# Substitutions in an antibody Fv against UPF0297 protein CLH_1126

The target is UPF0297 protein CLH_1126 from *Clostridium botulinum*: MSKNIEHTMQFDLNKTKEALTKAILTEVYDSLQQKGYNPINQLVGYLISGDPTYITNYNGARALVRKLERDEILEEVIKSYLEIK

The starting Fv, with heavy (HC) and light (LC) chains each numbered sequentially: VH: QITLKESGPTLVKPTQTLTLTCTVSGFSLTEYSVHWIRQPPGKALEWLGVIYSDDDKFYNAAFMSRLTITKDNSKNQVVLTMNNMDPVDTATYYCARLSESALADDYWGQGTLVTVSS VL: DIQMTQSPSSLSASVGDRVTITCKASQDITDVLAWYQQKPGKAPKLLIYDASKLHTGVPDRFSGSGYGTDFTFTISSLQPEDIATYFCQQLFQLPYTFGQGTKLEIK

This is the structural model for those sequences.
Amino acid sequence: MSKNIEHTMQFDLNKTKEALTKAILTEVYDSLQQKGYNPINQLVGYLISGDPTYITNYNGARALVRKLERDEILEEVIKSYLEIK
Amino acid sequence: QITLKESGPTLVKPTQTLTLTCTVSGFSLTEYSVHWIRQPPGKALEWLGVIYSDDDKFYNAAFMSRLTITKDNSKNQVVLTMNNMDPVDTATYYCARLSESALADDYWGQGTLVTVSS
Amino acid sequence: DIQMTQSPSSLSASVGDRVTITCKASQDITDVLAWYQQKPGKAPKLLIYDASKLHTGVPDRFSGSGYGTDFTFTISSLQPEDIATYFCQQLFQLPYTFGQGTKLEIK
Repeated sequence: MSKNIEHTMQFDLNKTKEALTKAILTEVYDSLQQKGYNPINQLVGYLISGDPTYITNYNGARALVRKLERDEILEEVIKSYLEIK
Repeated sequence: QITLKESGPTLVKPTQTLTLTCTVSGFSLTEYSVHWIRQPPGKALEWLGVIYSDDDKFYNAAFMSRLTITKDNSKNQVVLTMNNMDPVDTATYYCARLSESALADDYWGQGTLVTVSS
Repeated sequence: DIQMTQSPSSLSASVGDRVTITCKASQDITDVLAWYQQKPGKAPKLLIYDASKLHTGVPDRFSGSGYGTDFTFTISSLQPEDIATYFCQQLFQLPYTFGQGTKLEIK
């Protein structure tokens, strides 16, 4: 019973992180695209370097992306690509 | 000490152009964005637009055809220009600093009441 | 545009009461919501950002919670100096919209 409760809580936390990461990345992607950037290039540049100037201030995108730690973003992207729950 | 202060005329006639200056201190306009927000007497706050630290801008579509926001980083000034004023534009006008890390207006000016009356 | 709806539009409470104000977004804004206090004749002051984080210098009797569309602001023990109008604002998507405000009075 204790293990099942702990597993359920971790599953719920992972779903919340996934949802938040997706919402923020989607909004940031759209903002970069509207400003004429290649959004993937800019996001990769940010993730590798930590330099927030890769992300436009337009539409609050820089502030939104900074709400997430870069390692948390990478974790969710890797999990999503590998289809790991 | 972080401060913002709005200055400009308090009375304008209908059809005239309003120009308000926000003078800031204690932070750099090259590092923080500034919002313009207004509040008609006894009513809700209305967000007008932003000038970002890199000089990009966004205007609320309800006001887009009448608004211009500019700034001079070296003078610590942000300027709101609003054309074709109408009595419904009577409001207190605020400038506020956008905290990009908090994503909120963390410091506001005291506001200036602009009355539009014939 | 994302609409922000506050409830109630006004309320009266006694000193020491627990006060709760809600704010509902017309679409998911994650936790990107701020709460402001505006005392009569004064500019708004930031109290809470990211739905639940206290701004510097804000007393801990103020708190907030919520995620997605439903947000709550609470004063745990109302003080006389808390007479004000309280506003929420979403900063998830431009244009950044405010709730219509909640006027708080002391009985």

All structures and binding outcomes here are computational predictions, and none has been measured.

## LC phenylalanine 92 to isoleucine

Q: How does this substitution rate for binding?

A: Very harmful, by prediction. In CDR-L3, LC Phe92 rests against target helix residues Ala23 and Leu64. The mutant has no reliable bound pose, suggesting that a smaller, branched side chain cannot replace the ring.

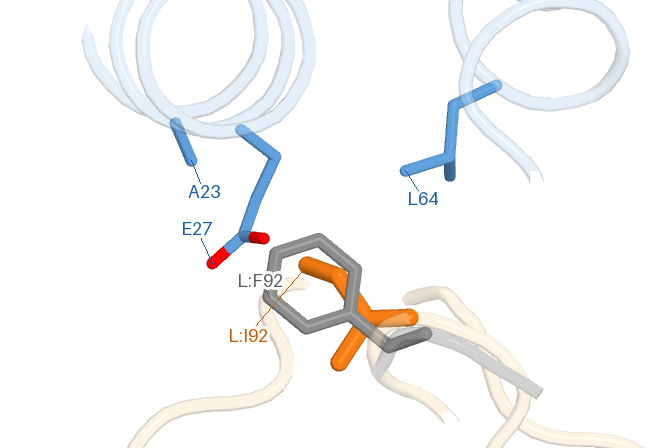
LC phenylalanine 92 (gray) to isoleucine (orange), with target Ala23, Glu27 and Leu64 in blue. Throughout, dashed lines are the polar contacts of just the one model drawn; only those that persist from model to model count as bonds in the text.

## HC glutamate 100 to threonine

Q: Does this make the binder stick better?

A: No, predicted binding is far worse. HC Glu100 in CDR-H3 only grazes target Asn57, Ala63 and Arg66, yet the mutant cannot be placed with confidence. Such light contacts do not explain the loss, though attraction to Arg66 may matter.

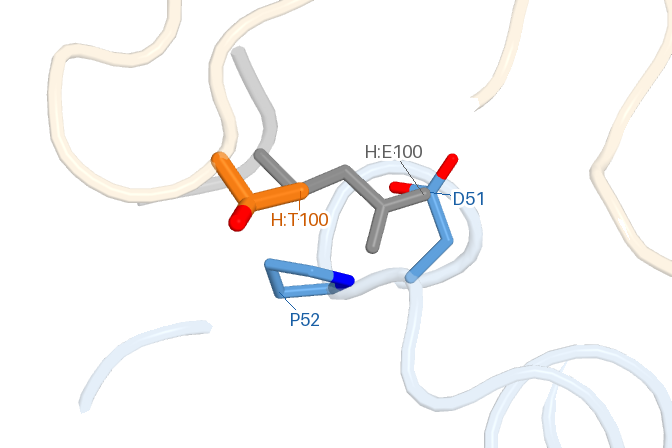
HC glutamate 100 to threonine, with target Asp51 and Pro52 and the old binder overlaid on the new pose.

## HC tyrosine 52 to arginine

Q: Might this mutant bind more poorly?

A: Yes, much poorer binding is expected. HC Tyr52 in CDR-H2 lies against target loop residues Asn57 and Tyr58. Arginine yields no dependable complex, perhaps because a flexible, charged chain supports the loop less well than a flat ring.

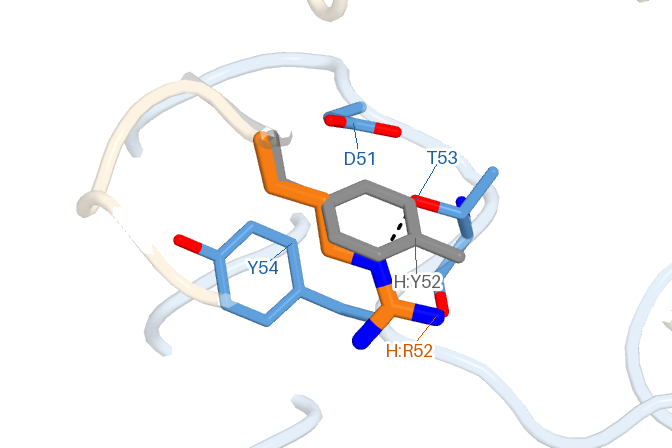
HC tyrosine 52 to arginine, with target Asp51, Thr53 and Tyr54 and the old binder overlaid on the new pose.

## LC aspartate 31 to tryptophan

Q: Keep or toss, binding-wise?

A: Toss; modelled binding worsens. LC Asp31 in CDR-L1 forms a salt bridge with target Lys67. Tryptophan instead touches target Leu20, Ile24 and Lys67, while LC Val32 loses its Lys67 contact. The added packing and new HC hydrogen bonds apparently do not repay the lost charge pair.

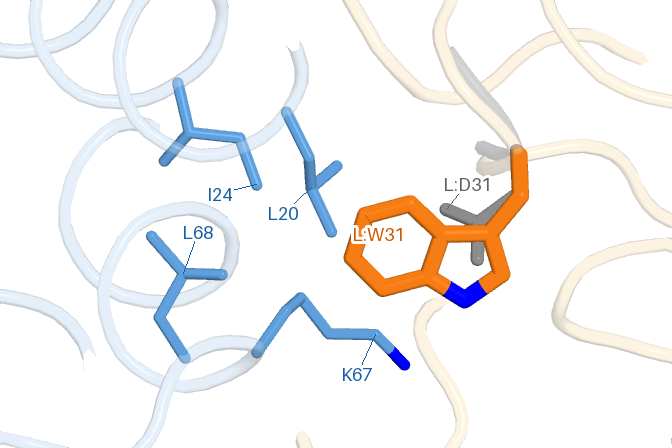
LC aspartate 31 to tryptophan, with target Leu20, Ile24, Lys67 and Leu68.

## HC glutamate 100 to leucine

Q: Is this likely to make the binder stickier?

A: No, it is predicted to be far less sticky. Glutamate's glancing contacts give way to an uncertain pose. Since both threonine and leucine fare badly, the negative charge may be what counts.

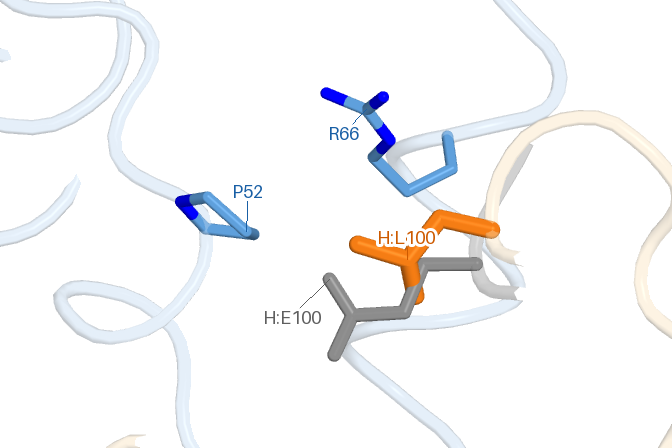
HC glutamate 100 to leucine, with target Pro52 and Arg66 and the old binder overlaid on the new pose.

## HC tyrosine 52 to glutamine

Q: How would you rate this substitution?

A: Most likely very harmful to binding, as modelled. Glutamine can hydrogen-bond but has no ring to lay against target Asn57 and Tyr58, which may be why no convincing pose emerges.

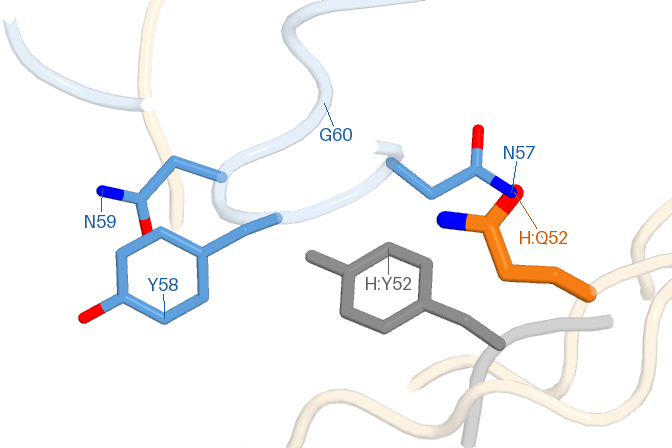
HC tyrosine 52 to glutamine, with target Asn57, Tyr58, Asn59 and Gly60.

## LC phenylalanine 92 to asparagine

Q: Does this mutant hold the target better?

A: No, computed binding is far worse, and the pose is unreliable. A small polar amide is probably a poor match for target Ala23 and Leu64, the nonpolar patch that phenylalanine covers.

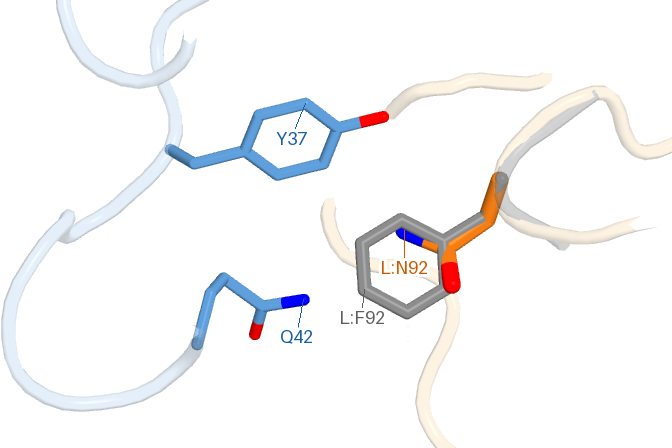
LC phenylalanine 92 to asparagine, with target Tyr37 and Gln42 and the old binder overlaid on the new pose.

## HC aspartate 56 to asparagine

Q: Might this weaken binding?

A: Yes, a large loss is expected. HC Asp56 in CDR-H2 makes a salt bridge with target Lys35, and the mutant finds no trustworthy placement. Asparagine is similar in shape but neutral, which points to the charge.

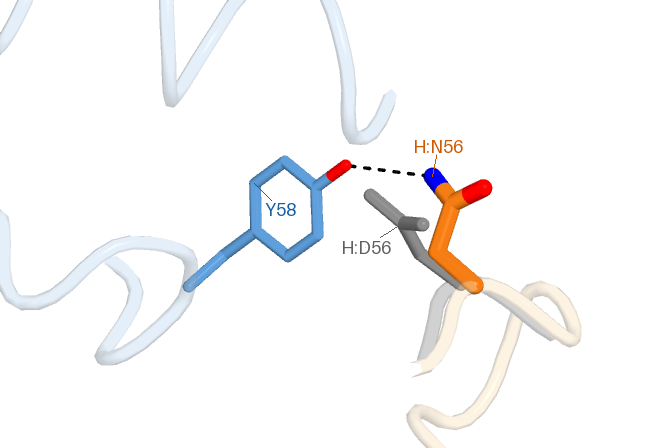
HC aspartate 56 to asparagine, with target Tyr58 and the old binder overlaid on the new pose.

## LC glutamine 93 to arginine

Q: Is this one to keep or toss?

A: Keep; predicted binding improves greatly, making this the best design so far. LC Gln93 in CDR-L3 hardly reaches target Glu27, whereas the longer, positive arginine forms a salt bridge with it and leans on target Asn59. That pairing plausibly steadies the loop: LC Leu94 gains a backbone hydrogen bond with Asn59, and LC Phe92 trades target Ala23 for Glu27. HC Asp56 also gains a hydrogen bond to target Asn57.

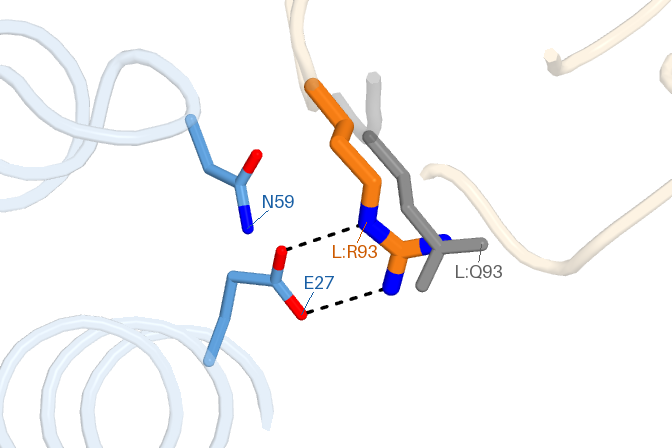
LC glutamine 93 to arginine, with target Glu27 and Asn59.

## LC leucine 94 to glutamine

Q: With LC Arg93 in place, is this likely to be stickier?

A: Yes, it is predicted to be stickier, and it is carried forward. Both residues contact target Asn59 and Gly60 and share the backbone hydrogen bond to Asn59, so local contacts do not explain the gain. Elsewhere, HC Phe58 settles against target Asn57 and Tyr58, which may contribute.

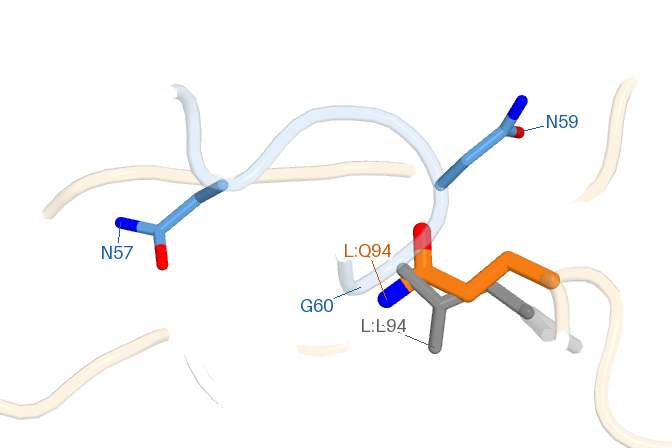
LC leucine 94 to glutamine, with target Asn57, Asn59 and Gly60.

## LC glutamine 94 to glutamate

Q: How does this rate against the best design so far?

A: Very harmful to predicted binding. Glutamate keeps glutamine's contacts and adds a hydrogen bond to the target Asn59 backbone. However, HC Asp56 lets go of target Asn57, and HC Phe58 leaves Asn57 and Tyr58. A negative charge may be costly to bury against this loop, where neutral leucine and glutamine are accepted.

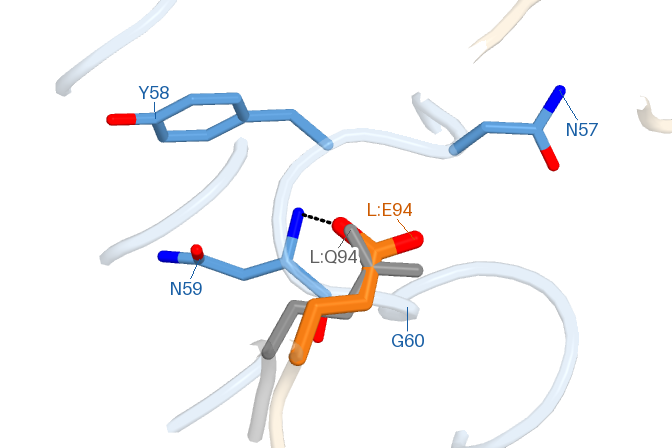
LC glutamine 94 to glutamate, with target Asn57, Tyr58, Asn59 and Gly60.

## LC threonine 30 to tyrosine

Q: Does this help the binder stick?

A: No, modelled binding is worse. LC Thr30 in CDR-L1 touches target Leu20, and tyrosine extends along that helix to Ala19 and Ala23. Although the HC also gains contacts, HC Asp56 and Phe58 lose theirs with target Asn57. The bulky ring may shift the overall fit.

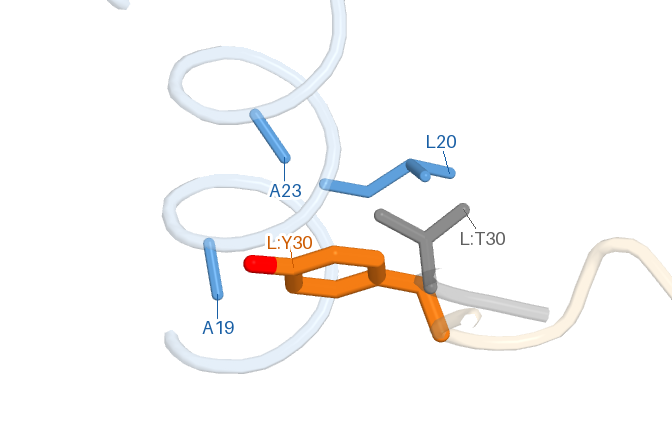
LC threonine 30 to tyrosine, with target Ala19, Leu20 and Ala23.

## HC tyrosine 52 to alanine

Q: Might this mutant be a poorer binder?

A: Yes, it is expected to be far poorer. Alanine still touches target Asn57, and HC Ser53 and Asp54 gain contacts there, but HC Asp56 and Phe58 lose theirs with that loop. The ring may organize how CDR-H2 meets the target, consistent with the arginine and glutamine mutants.

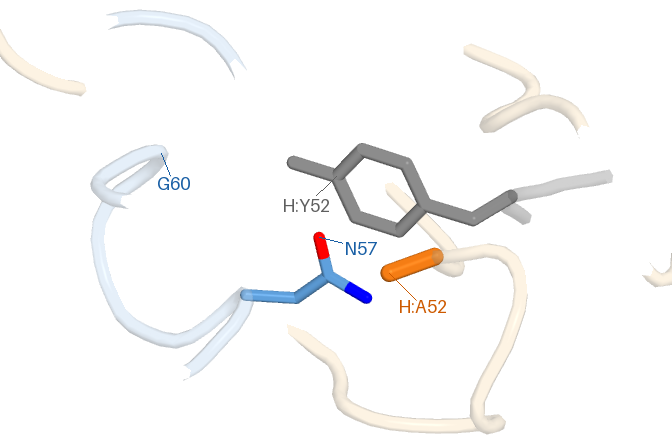
HC tyrosine 52 to alanine, with target Asn57 and Gly60.

## HC phenylalanine 58 to aspartate

Q: For binding, keep or toss?

A: Keep; computed binding improves slightly, giving a new best design so far. HC Phe58 in CDR-H2 lies against target Asn57 and Tyr58. Aspartate retains the Tyr58 contact and hydrogen-bonds to the target Asn59 backbone. HC Tyr52 gains a bond to the target Gly60 backbone, while HC Asp56 loses its bond to Asn57. A polar residue may suit this loop a little better.

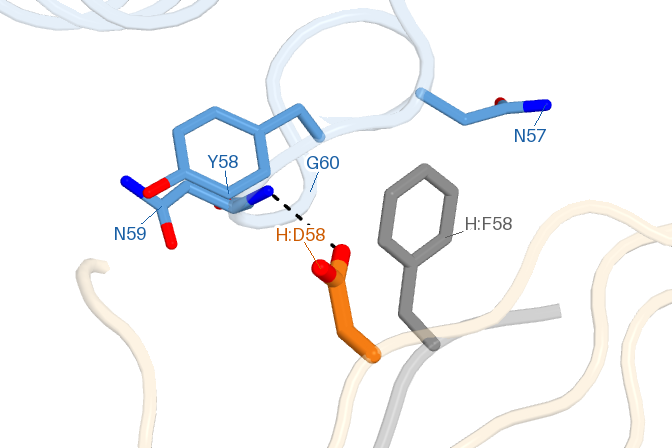
HC phenylalanine 58 to aspartate, with target Asn57, Tyr58, Asn59 and Gly60.

## HC aspartate 58 to glutamine

Q: Is this mutant likely to be stickier?

A: No, predicted binding is about unchanged, so HC Asp58 stays. Glutamine contacts target Asn57 instead of Tyr58 and Asn59. HC Tyr52 and Asp54 lose hydrogen bonds to the loop, while HC Asp56 regains one. These trades seem to cancel, suggesting that aspartate's charge and its bond to Asn59 are dispensable.

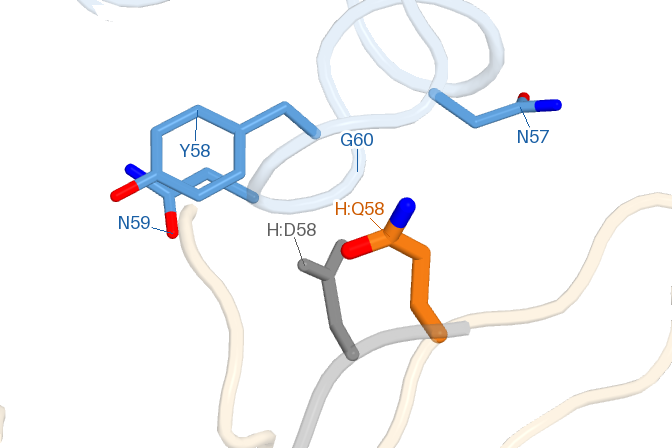
HC aspartate 58 to glutamine, with target Asn57, Tyr58, Asn59 and Gly60.

## The resulting design

The best design overall carries LC Arg93, LC Gln94 and HC Asp58, and is predicted to bind far better than the start, with a confidently modelled interface.

Its sequence: VH: QITLKESGPTLVKPTQTLTLTCTVSGFSLTEYSVHWIRQPPGKALEWLGVIYSDDDKDYNAAFMSRLTITKDNSKNQVVLTMNNMDPVDTATYYCARLSESALADDYWGQGTLVTVSS VL: DIQMTQSPSSLSASVGDRVTITCKASQDITDVLAWYQQKPGKAPKLLIYDASKLHTGVPDRFSGSGYGTDFTFTISSLQPEDIATYFCQQLFRQPYTFGQGTKLEIK

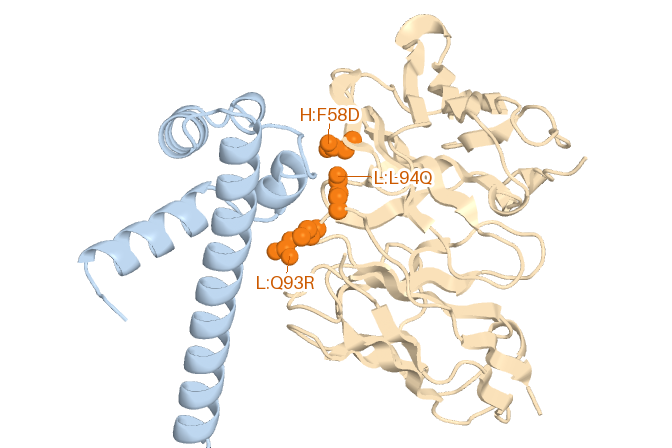
The whole final complex, with the target pale blue, the binder pale orange and side chains that differ from the start as orange spheres.

Q: What does this target want from a binder?

A: The predictions favor complementary charges, above all LC Arg93 against target Glu27. In the final model, LC Asp31 and Asp50 pair with target Lys67, HC Glu100 with target Arg66, and HC Asp54 with target Arg62, though LC Asp50 and HC Asp54 are untested. Aspartate is also preferred to asparagine at HC 56 in the starting design.

They also favor two aromatic rings: LC Phe92 on the helical patch at target Ala23 and Leu64, and HC Tyr52 on the target's Asn57 to Gly60 loop. Beside that loop, glutamine suits LC 94, and either aspartate or glutamine suits HC 58.

They argue against replacing those rings, neutralizing LC Asp31, HC Asp56 or HC Glu100, placing glutamate at LC 94, or putting bulky aromatics at LC 30 or 31, even where doing so adds contacts.